# A helical minibinder against a Bacillaceae DUF2691 protein

The target is a DUF2691 domain-containing protein from Bacillaceae, and the sequence used here may be a single domain of it. Its binding site spans several strands and their neighbouring loops, where aromatic and aliphatic side chains lie among mostly acidic charged ones. All structures and outcomes here are computed, so each change in binding is a prediction and not a measurement.

Target sequence: MNKIGIYLEVPEDNYNLNIESILELFLKIENYNWRITENDVLAKINDDWETYRFLSGEKFGNGSNLKKELQEIDYYPIFLNLEAYQPEITILEIKNTPIYNISEFLNSKCSLKVVIIDCYEIAIFVKNIKDFPSIQQEILSQGYENFRFIDKSANWRFS

Starting binder sequence: SGIKKITKEQQEELLRLLRSIKAKLYDKGSPETQEAFDKAEEYLEKGELSEEEREDLLSNMRQIIRYFVRKGESSENIDALPGILFKVRKYFF

Modelled complex:
Amino acid sequence: MNKIGIYLEVPEDNYNLNIESILELFLKIENYNWRITENDVLAKINDDWETYRFLSGEKFGNGSNLKKELQEIDYYPIFLNLEAYQPEITILEIKNTPIYNISEFLNSKCSLKVVIIDCYEIAIFVKNIKDFPSIQQEILSQGYENFRFIDKSANWRFS
Amino acid sequence: SGIKKITKEQQEELLRLLRSIKAKLYDKGSPETQEAFDKAEEYLEKGELSEEEREDLLSNMRQIIRYFVRKGESSENIDALPGILFKVRKYFF
């Protein structure tokens, strides 16, 4: 089986993007430690736009803190790349894990990588997907558009 | 990937939106942000763009948004900017 991820687009009223809801289709966010490799976000706080960075701009953080921010912040990501790692994987090991393309992702210990661009394009790369039809149905039921699977042969570059 | 052309209706919509914002914000921008407005308008007037030009259009739009958000410009004056960026991505990509 060559499918390793999904691609989807936020509908025209993009203010309904719910990153937590999408990620929780694949894993429990709080059970992982996270690396943020792109962290360029806008947030609307008390009706004002502000520049924002998840995890206070740190490159690494625990999933409980990330989940809380995903629930509480009214975000608009310009560039946001998140990587999930099992808790036994050390920060040193993560730092020594370059992920610039699909091959590097597949050879890494990263469980899931999500790439979000301009609050519109969303790509999720994940290992061991077991229930693609259920995931596809749920994504479409949430109103996301242009859903397609990503396979190993795709030429994706991560930042 | 290759050259993309937006419809005349999409082009007119994007230009109207950009020009409305430019009228409010251009003179408040840095020289670099004013250049970003000018480049974005030039690309939208062209309407048929290579992949490199589409990426540069996005880059200029992101610069405009970041600049005015960082300066604390009122939401009322900048609320349309993310929507323009969204539509550029939708129409050209």
């Amino acid at each position: 089986m060559n499918k390793i991820g999904i691609y989807l687009e936020v509908p025209e009223d993009n203010y309904n993007l719910n990153i937590e809801s999408i990620l929780e289709l694949f894993l429990k966010i709080e059970n992982y430690n996270w690396r943020i490799t792109e962290n360029d976000v806008l947030a609307k706080i008390n009706d004002d736009w502000e520049t924002y960075r998840f995890l206070s701009g740190e490159k690494f953080g625990n999933g409980s803190n990330l989940k809380k921010e995903l629930q509480e912040i009214d975000y608009y990501p310009i560039f946001l790349n998140l990587e999930a790692y099992q808790p036994e994987i050390t920060i040193l090991e993560i730092k020594n894990t370059p992920i610039y393309n699909i091959s590097e992702f597949l050879n890494s210990k990263c469980s899931l990588k999500v790439v979000i661009i301009d609050c519109y394009e969303i790509a999720i790369f994940v290992k061991n997907i077991k229930d693609f039809p259920s995931i596809q149905q749920e994504i479409l039921s949430q109103g996301y558009e242009n859903f397609r699977f990503i396979d190993k042969s795709a030429n994706w570059r991560f930042s | 990937s290759g050259i993309k052309k937006i419809t005349k209706e999409q082009q007119e919509e994007l230009l109207r939106l950009l020009r409305s914002i430019k009228a409010k914000l251009y003179d408040k921008g840095s020289p670099e942000t004013q250049e970003a407005f000018d480049k974005a308008e030039e690309y939208l007037e062209k309407g048929e763009l290579s992949e490199e030009e589409r990426e540069d259009l996005l880059s200029n739009m992101r610069q405009i948004i970041r600049y005015f958000v960082r300066k604390g410009e009122s939401s009322e004056n900048i609320d349309a900017l993310p929507g323009i960026l969204f539509k550029v991505r939708k129409y050209f990509f």

The target's strands present Leu42, Trp49, Tyr76, Ile78, Phe79 and Tyr120, along with the charged Asp40, Lys44 and Glu121. Its loops add Val10, Glu12, Tyr15, Asp47 and Asp118. The 93-residue binder meets this surface with helices 3 and 4. Each candidate carries one substitution in the binder and is compared with the current lead, the best design up to that point.

## Helix 1

The first candidate carries Glu13→Lys, which is predicted to boost binding. Glu13 has no lasting contact with the target, whereas the lysine forms a salt bridge with the target's Glu12. The binder's Lys87 and Tyr91 also engage Glu12, while its Pro82 loses hold of the target's Tyr76. Reversing a negative charge near an acidic loop plausibly turns repulsion into attraction. This candidate becomes the current lead.

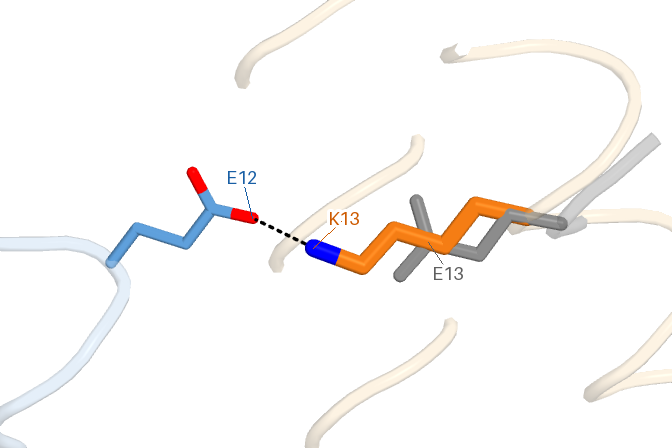
Glu13→Lys beside the target's Glu12, with the old side chain in gray, the new one in orange and the target in blue. Each close-up shows one of several predicted models, with close polar atoms joined by dashes; the text goes by what most predictions agree on, which may be fewer bonds.

## The arginines of helix 3

With Arg66→Asn, predicted affinity decreases sharply. The arginine makes a salt bridge with the target's Asp40, but the asparagine only grazes that residue and nearby Leu42. A short, neutral amide has neither the reach nor the charge of arginine, and either shortfall could account for the loss. The current lead keeps Arg66.

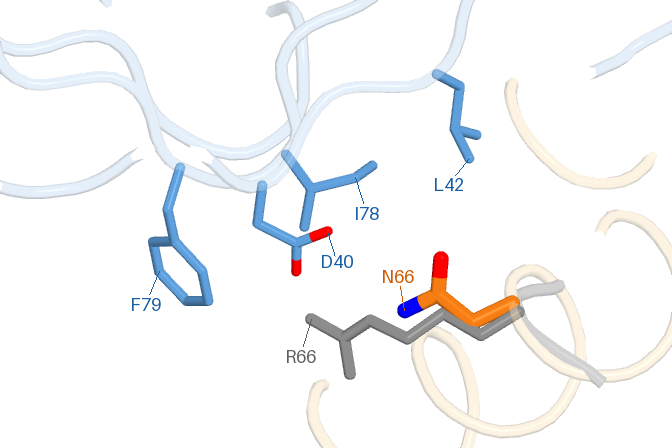
Arg66→Asn with the target's Asp40, Leu42, Ile78 and Phe79.

One turn earlier in the helix, Arg62→Tyr makes the modelled interaction much weaker. Arg62 lies against the target's Ile78 and Phe79 and pairs its charged tip with Asp118. The tyrosine candidate cannot be placed reliably on the target, so there are no new contacts to explain the result. A broad, rigid ring may be hard to accommodate here, though that is conjecture. Arg62 stays.

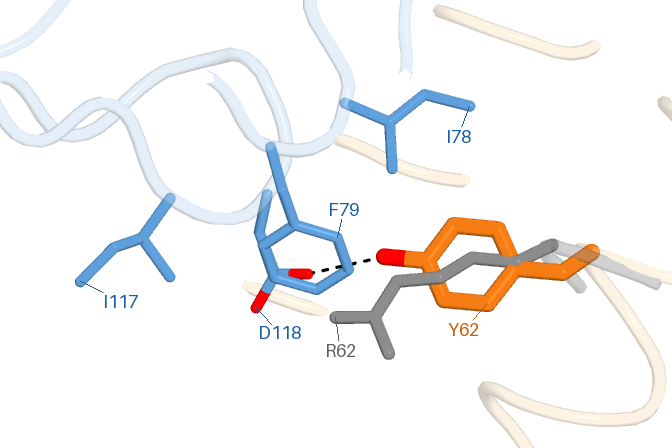
Arg62→Tyr with the target's Ile78, Phe79, Ile117 and Asp118.

## Helix 4 along the target's Trp49 and Tyr76

Asp79→Trp, early in helix 4, is predicted to diminish binding greatly. The aspartate forms a salt bridge with the target's Lys44 and a hydrogen bond with its Trp49. With tryptophan, the binder's placement is too uncertain to show what replaces them. The large indole apparently does not suit the interface as it stands, but the cause is unresolved, and the substitution is dropped.

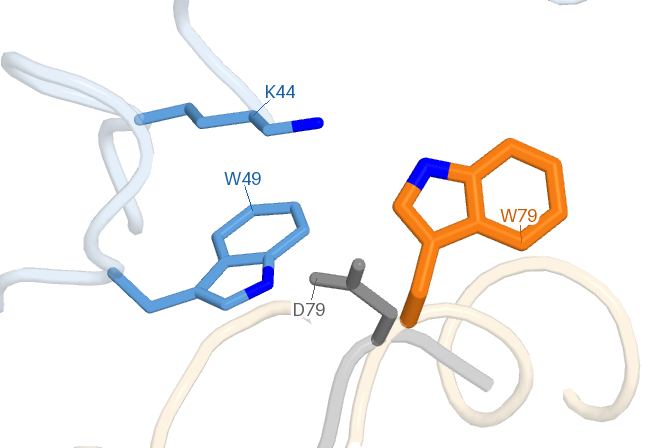
Asp79→Trp with the target's Lys44 and Trp49.

Next is Pro82→Ile, in the middle of helix 4, and predicted affinity increases. In the current lead the proline touches only the target's Trp49, while isoleucine reaches Tyr76 as well. A larger hydrophobic side chain probably fills the space by these rings better, and replacing proline also restores a backbone NH that can support the helix.

Elsewhere, the binder's Arg66 gains contact with the target's Ile78, and its Phe86 with the target's Tyr15. The binder's Lys13 and Tyr91 let go of the target's Glu12, and its Arg89 leaves the target's Ile117, so the Lys13 salt bridge is not a fixed feature. Ile82 joins Lys13 in the current lead.

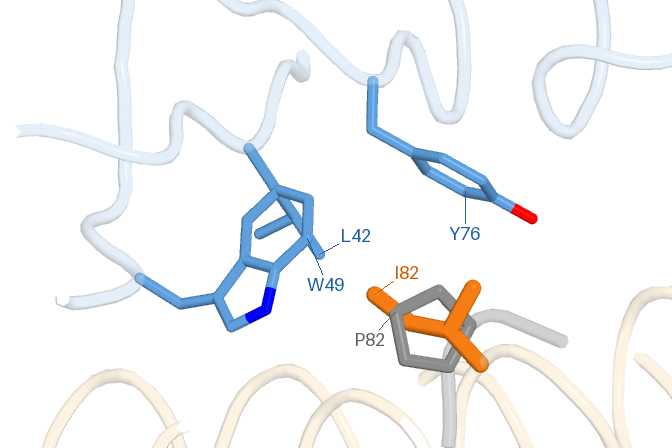
Pro82→Ile with the target's Leu42, Trp49 and Tyr76.

At the same position, Ile82→Leu makes the modelled interaction stronger. Leucine keeps the contacts with the target's Trp49 and Tyr76 and adds Leu42, although the binder's Arg66 slips off the target's Ile78. The two side chains are isomers, which points to shape as the cause. Leucine branches farther from the backbone, so it may fit this patch better, and it is generally more at home in a helix. Leu82 is carried forward.

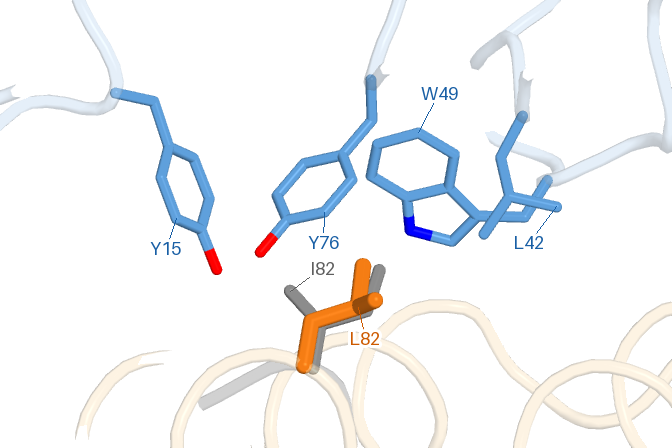
Ile82→Leu with the target's Tyr15, Leu42, Trp49 and Tyr76.

A turn further on, Leu85→Tyr brings a large decrease in predicted affinity. Leucine rests against the target's Asp118. Tyrosine keeps that contact, adds a hydrogen bond to it and touches Tyr76, all of which looks favorable locally. However, the binder's Arg62 loses its salt bridge to Asp118, and its Val69 and Arg89 lose packing against the target's Leu42 and Glu121, respectively. The long phenol side chain seems to make its own contacts at the expense of the surrounding fit. The current lead is unchanged.

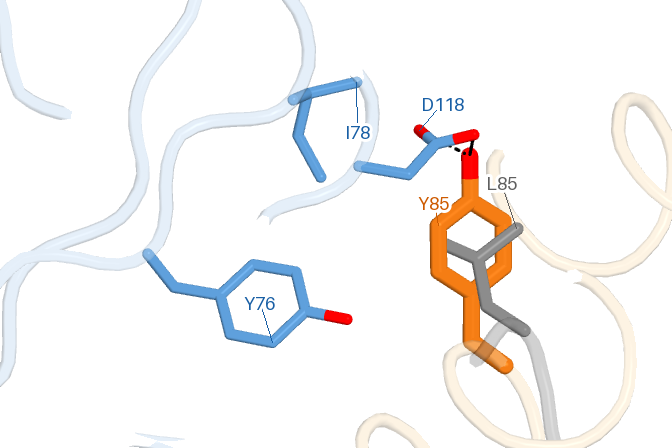
Leu85→Tyr with the target's Tyr76, Ile78 and Asp118.

Ser75→Ala, near the start of helix 4, leaves predicted affinity about the same. The serine makes a hydrogen bond to the backbone of the target's Asp47, whereas alanine only brushes that residue, Lys44, Asp48 and Trp49. The bond evidently contributes little, perhaps because water is an equally good partner at this end of the interface. Ser75 is retained.

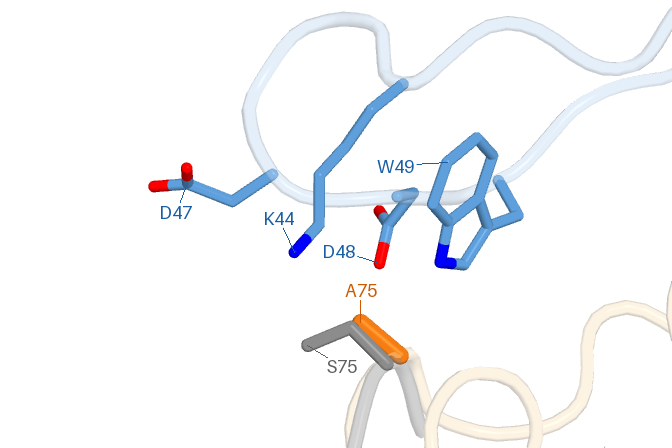
Ser75→Ala with the target's Lys44, Asp47, Asp48 and Trp49.

Asp79→Trp comes up again, now on the lead containing Leu82, and the modelled interaction is essentially unchanged. The aspartate's polar bonds to the target's Lys44 and Trp49 give way to packing of the indole against Tyr15, Trp49 and Tyr76. The binder's Ser75 moves its hydrogen bond from the target's Asp47 to Trp49, its Leu82 loses Tyr76, and its Phe86 trades the target's Val10 for Cys119.

Aromatic packing appears to repay roughly what is lost. This candidate differs from the earlier Trp79 candidate only in having leucine instead of proline at position 82, which shows how much a substitution's predicted effect can depend on a neighbour one turn away. With no gain, Asp79 stays.

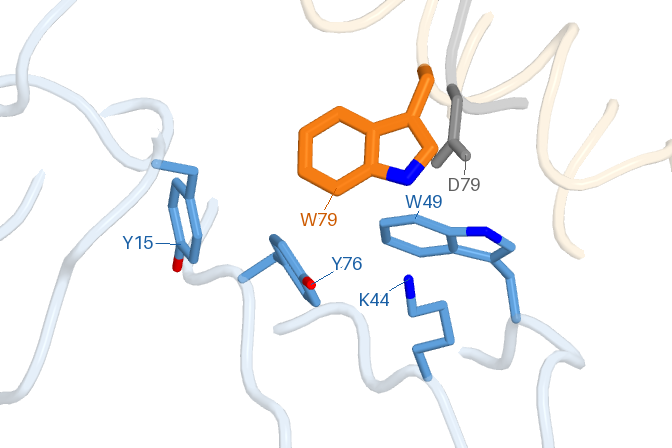
Asp79→Trp with the target's Tyr15, Lys44, Trp49 and Tyr76.

The adjacent Ala80→Glu is predicted to have little effect on binding. Neither side chain makes a persistent contact with the target, so the added negative charge probably lies too far from the acidic residues to matter. The substitution is not kept.

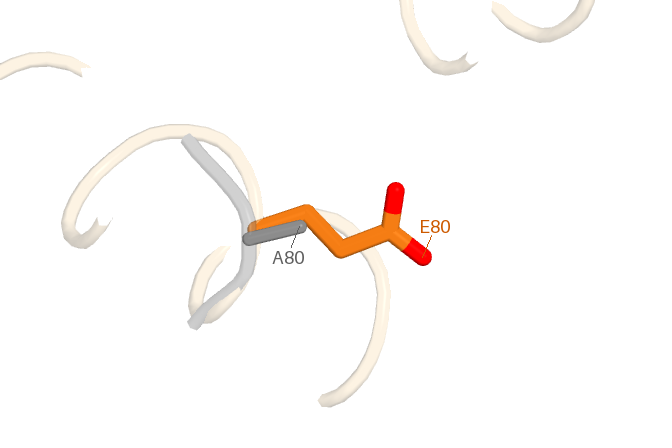
Ala80→Glu, with no target residue near enough to be drawn.

With Ile78→Trp in the binder's helix 4, the modelled interaction gets far weaker. Isoleucine sits against the target's Trp49. Tryptophan touches Leu42 as well, but the whole binder shifts. On helix 3, Arg62 comes away from the target's Ile78 and Phe79, and Val69 from the target's Trp49. New contacts from the binder's Ile65 to the target's Ile78, and from its Arg66 to the target's Glu38 and Phe79, do not compensate. The indole is likely too large for the space available in the original arrangement, and the current lead keeps isoleucine.

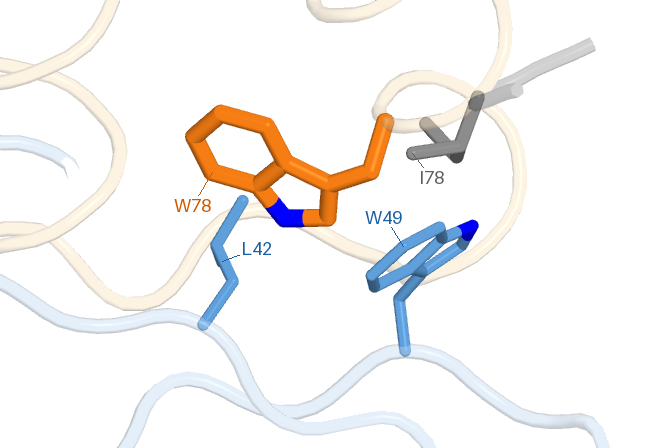
The binder's Ile78→Trp with the target's Leu42 and Trp49.

## Between the target's Asp118 and Trp49

Arg89→Tyr, toward the end of helix 4, is predicted to diminish binding. Arginine lies along the target's Asp118, Tyr120 and Glu121 and forms salt bridges with the acidic pair. Tyrosine touches the same residues and hydrogen-bonds to Asp118, but it cannot pair charges. The binder's Lys90 also loses its salt bridge with the target's Glu12, while its Arg62 gains packing against Asp118. Since the packing at position 89 survives, the missing positive charge is the likeliest cause. Arg89 remains.

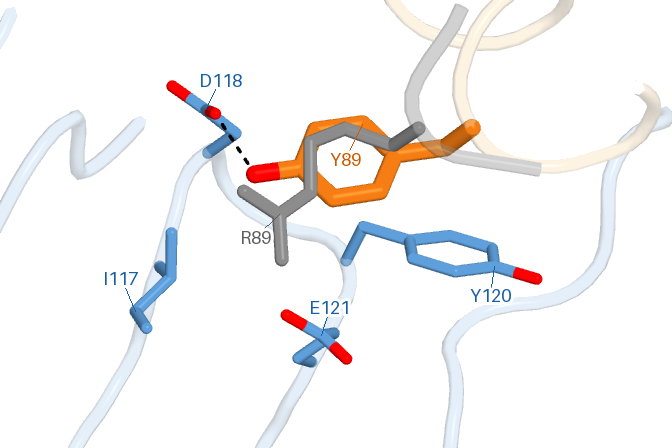
Arg89→Tyr with the target's Ile117, Asp118, Tyr120 and Glu121.

Back in the middle of the helix, Leu82→Phe decreases predicted affinity. Like leucine, the ring contacts the target's Leu42 and Trp49, but it gives up Tyr76 and reaches toward the target's Ile78 and Cys119. The binder's Phe86 gains Cys119 but loses the target's Val10 and Tyr120, and its Lys90 no longer pairs with Glu12. Phenylalanine seems to exceed the useful size here and to unsettle contacts farther along the helix. Leu82 is kept.

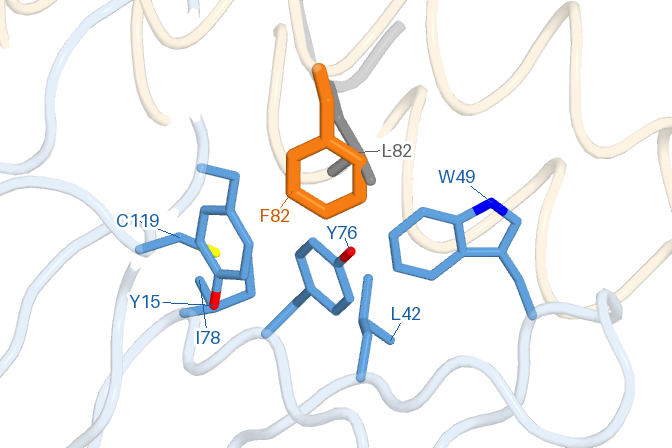
Leu82→Phe with the target's Leu42, Trp49, Tyr76, Ile78 and Cys119.

The next candidate carries Leu85→His, which is predicted to boost binding. Where leucine only leans on the target's Asp118, histidine fits against both Tyr76 and Asp118 and hydrogen-bonds to each. The binder's Leu82 gains a backbone hydrogen bond with Tyr76, its Phe86 reaches the target's Cys119, and its Arg89 shifts its packing from Glu121 to Ile117 with its salt bridges intact.

Imidazole can both donate and accept hydrogen bonds, which suits these polar partners. Tyrosine reaches the same target residues, so histidine's advantage is probably its compactness, which leaves the binder's Arg62 paired with Asp118. This candidate becomes the current lead.

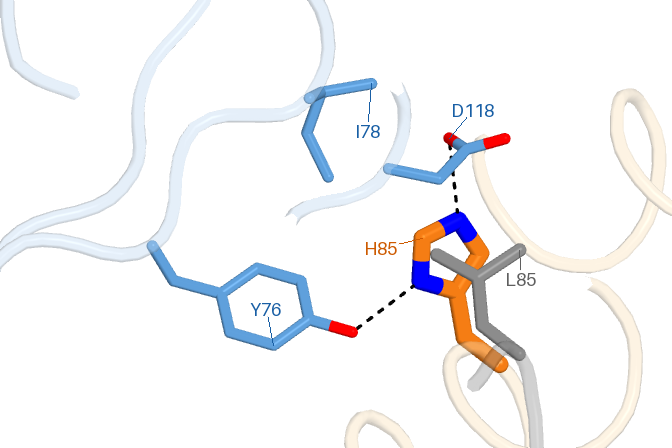
Leu85→His with the target's Tyr76, Ile78 and Asp118.

With Arg89→Lys, predicted affinity holds about steady. Lysine preserves the salt bridges to the target's Asp118 and Glu121 and the contact with Tyr120, and it lies against Glu121 in place of Ile117. Set beside the tyrosine result, this suggests that the position needs a positive charge on a long, flexible chain, which either basic residue supplies. The current lead retains arginine.

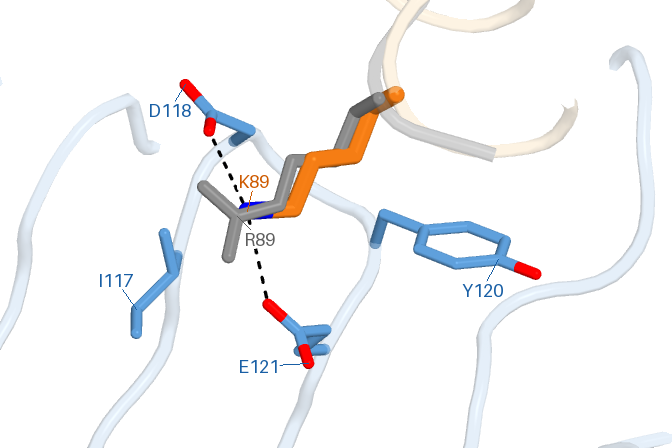
Arg89→Lys with the target's Ile117, Asp118, Tyr120 and Glu121.

Asp79→Glu makes no appreciable difference to the modelled interaction. Glutamate maintains the salt bridge with the target's Lys44 and the hydrogen bond with Trp49, and its longer chain also rests against that tryptophan. The small gain in packing may be offset by the cost of ordering a more flexible side chain. Asp79 is kept.

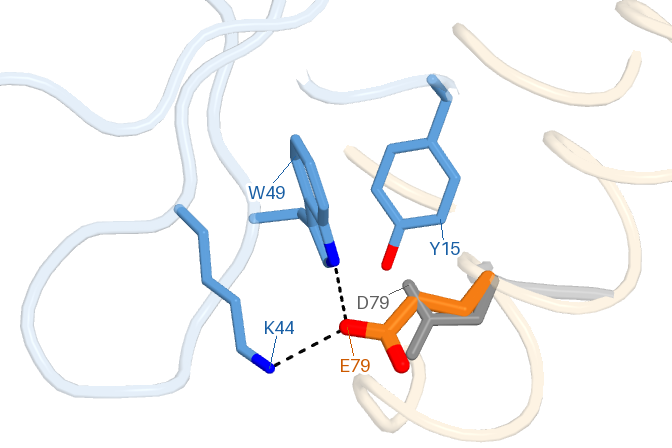
Asp79→Glu with the target's Tyr15, Lys44 and Trp49.

On helix 3, Arg62→Val leaves predicted binding much as it is. Valine still touches the target's Ile78 but loses Phe79 and the salt bridge with Asp118. The binder's Phe86 gains a backbone hydrogen bond with the target's Tyr76, and its Arg89 leaves the target's Ile117.

The charge at position 62 thus appears dispensable in this lead, where the binder's His85 and Arg89 already engage Asp118. The earlier predicted loss with tyrosine may owe more to its shape than to the missing charge, although the two substitutions are made on different leads. Arg62 stays.

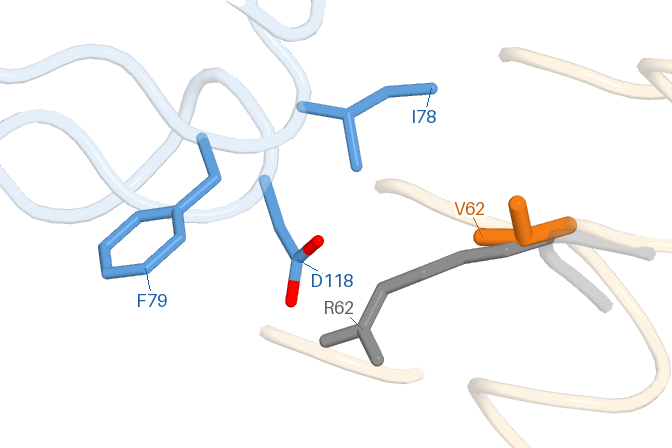
Arg62→Val with the target's Ile78, Phe79 and Asp118.

## The whole interface

The best design overall is the His85 candidate, which differs from the start by Glu13→Lys, Pro82→Leu (by way of isoleucine) and Leu85→His. Its predicted binding is far stronger than that of the starting design, and its interface is modelled with confidence.

Final binder sequence: SGIKKITKEQQEKLLRLLRSIKAKLYDKGSPETQEAFDKAEEYLEKGELSEEEREDLLSNMRQIIRYFVRKGESSENIDALLGIHFKVRKYFF

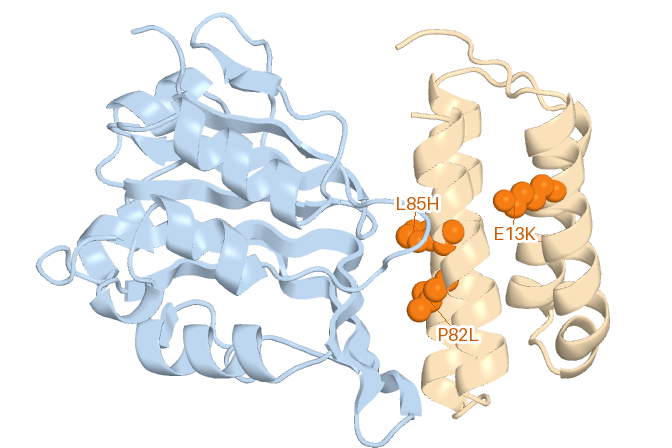
The final complex, with the target in pale blue, the binder in pale orange and the side chains that differ from the start as orange spheres.

## What this target wants from a binder

The predictions favor medium-sized aliphatic side chains against the target's Trp49. At binder position 82, leucine does better than isoleucine, proline or phenylalanine, and at position 78, isoleucine does far better than tryptophan. At position 85 they favor histidine, a compact polar ring that links the target's Tyr76 and Asp118. The binder's Val69 and Phe86 extend the hydrophobic contact on either side, though neither is tested by substitution.

Around this centre, the predictions favor positive charges facing the target's acidic residues: Arg66 for Asp40, and arginine or lysine at position 89 for Asp118 and Glu121. Lysine is also preferred to glutamate at position 13, although in the final model it is the binder's Lys87 and Lys90 that pair with the target's Glu12. Positions 75 and 80 tolerate the changes tried, as does position 79 once Leu82 is present, and position 62 accepts valine in the final design.

The changes to avoid are neutral replacements like those tried at positions 66 and 89, and large aromatic side chains at 62, 78, 82 and 85. At the last three, a big ring makes new contacts of its own while disturbing others, and predicted affinity decreases.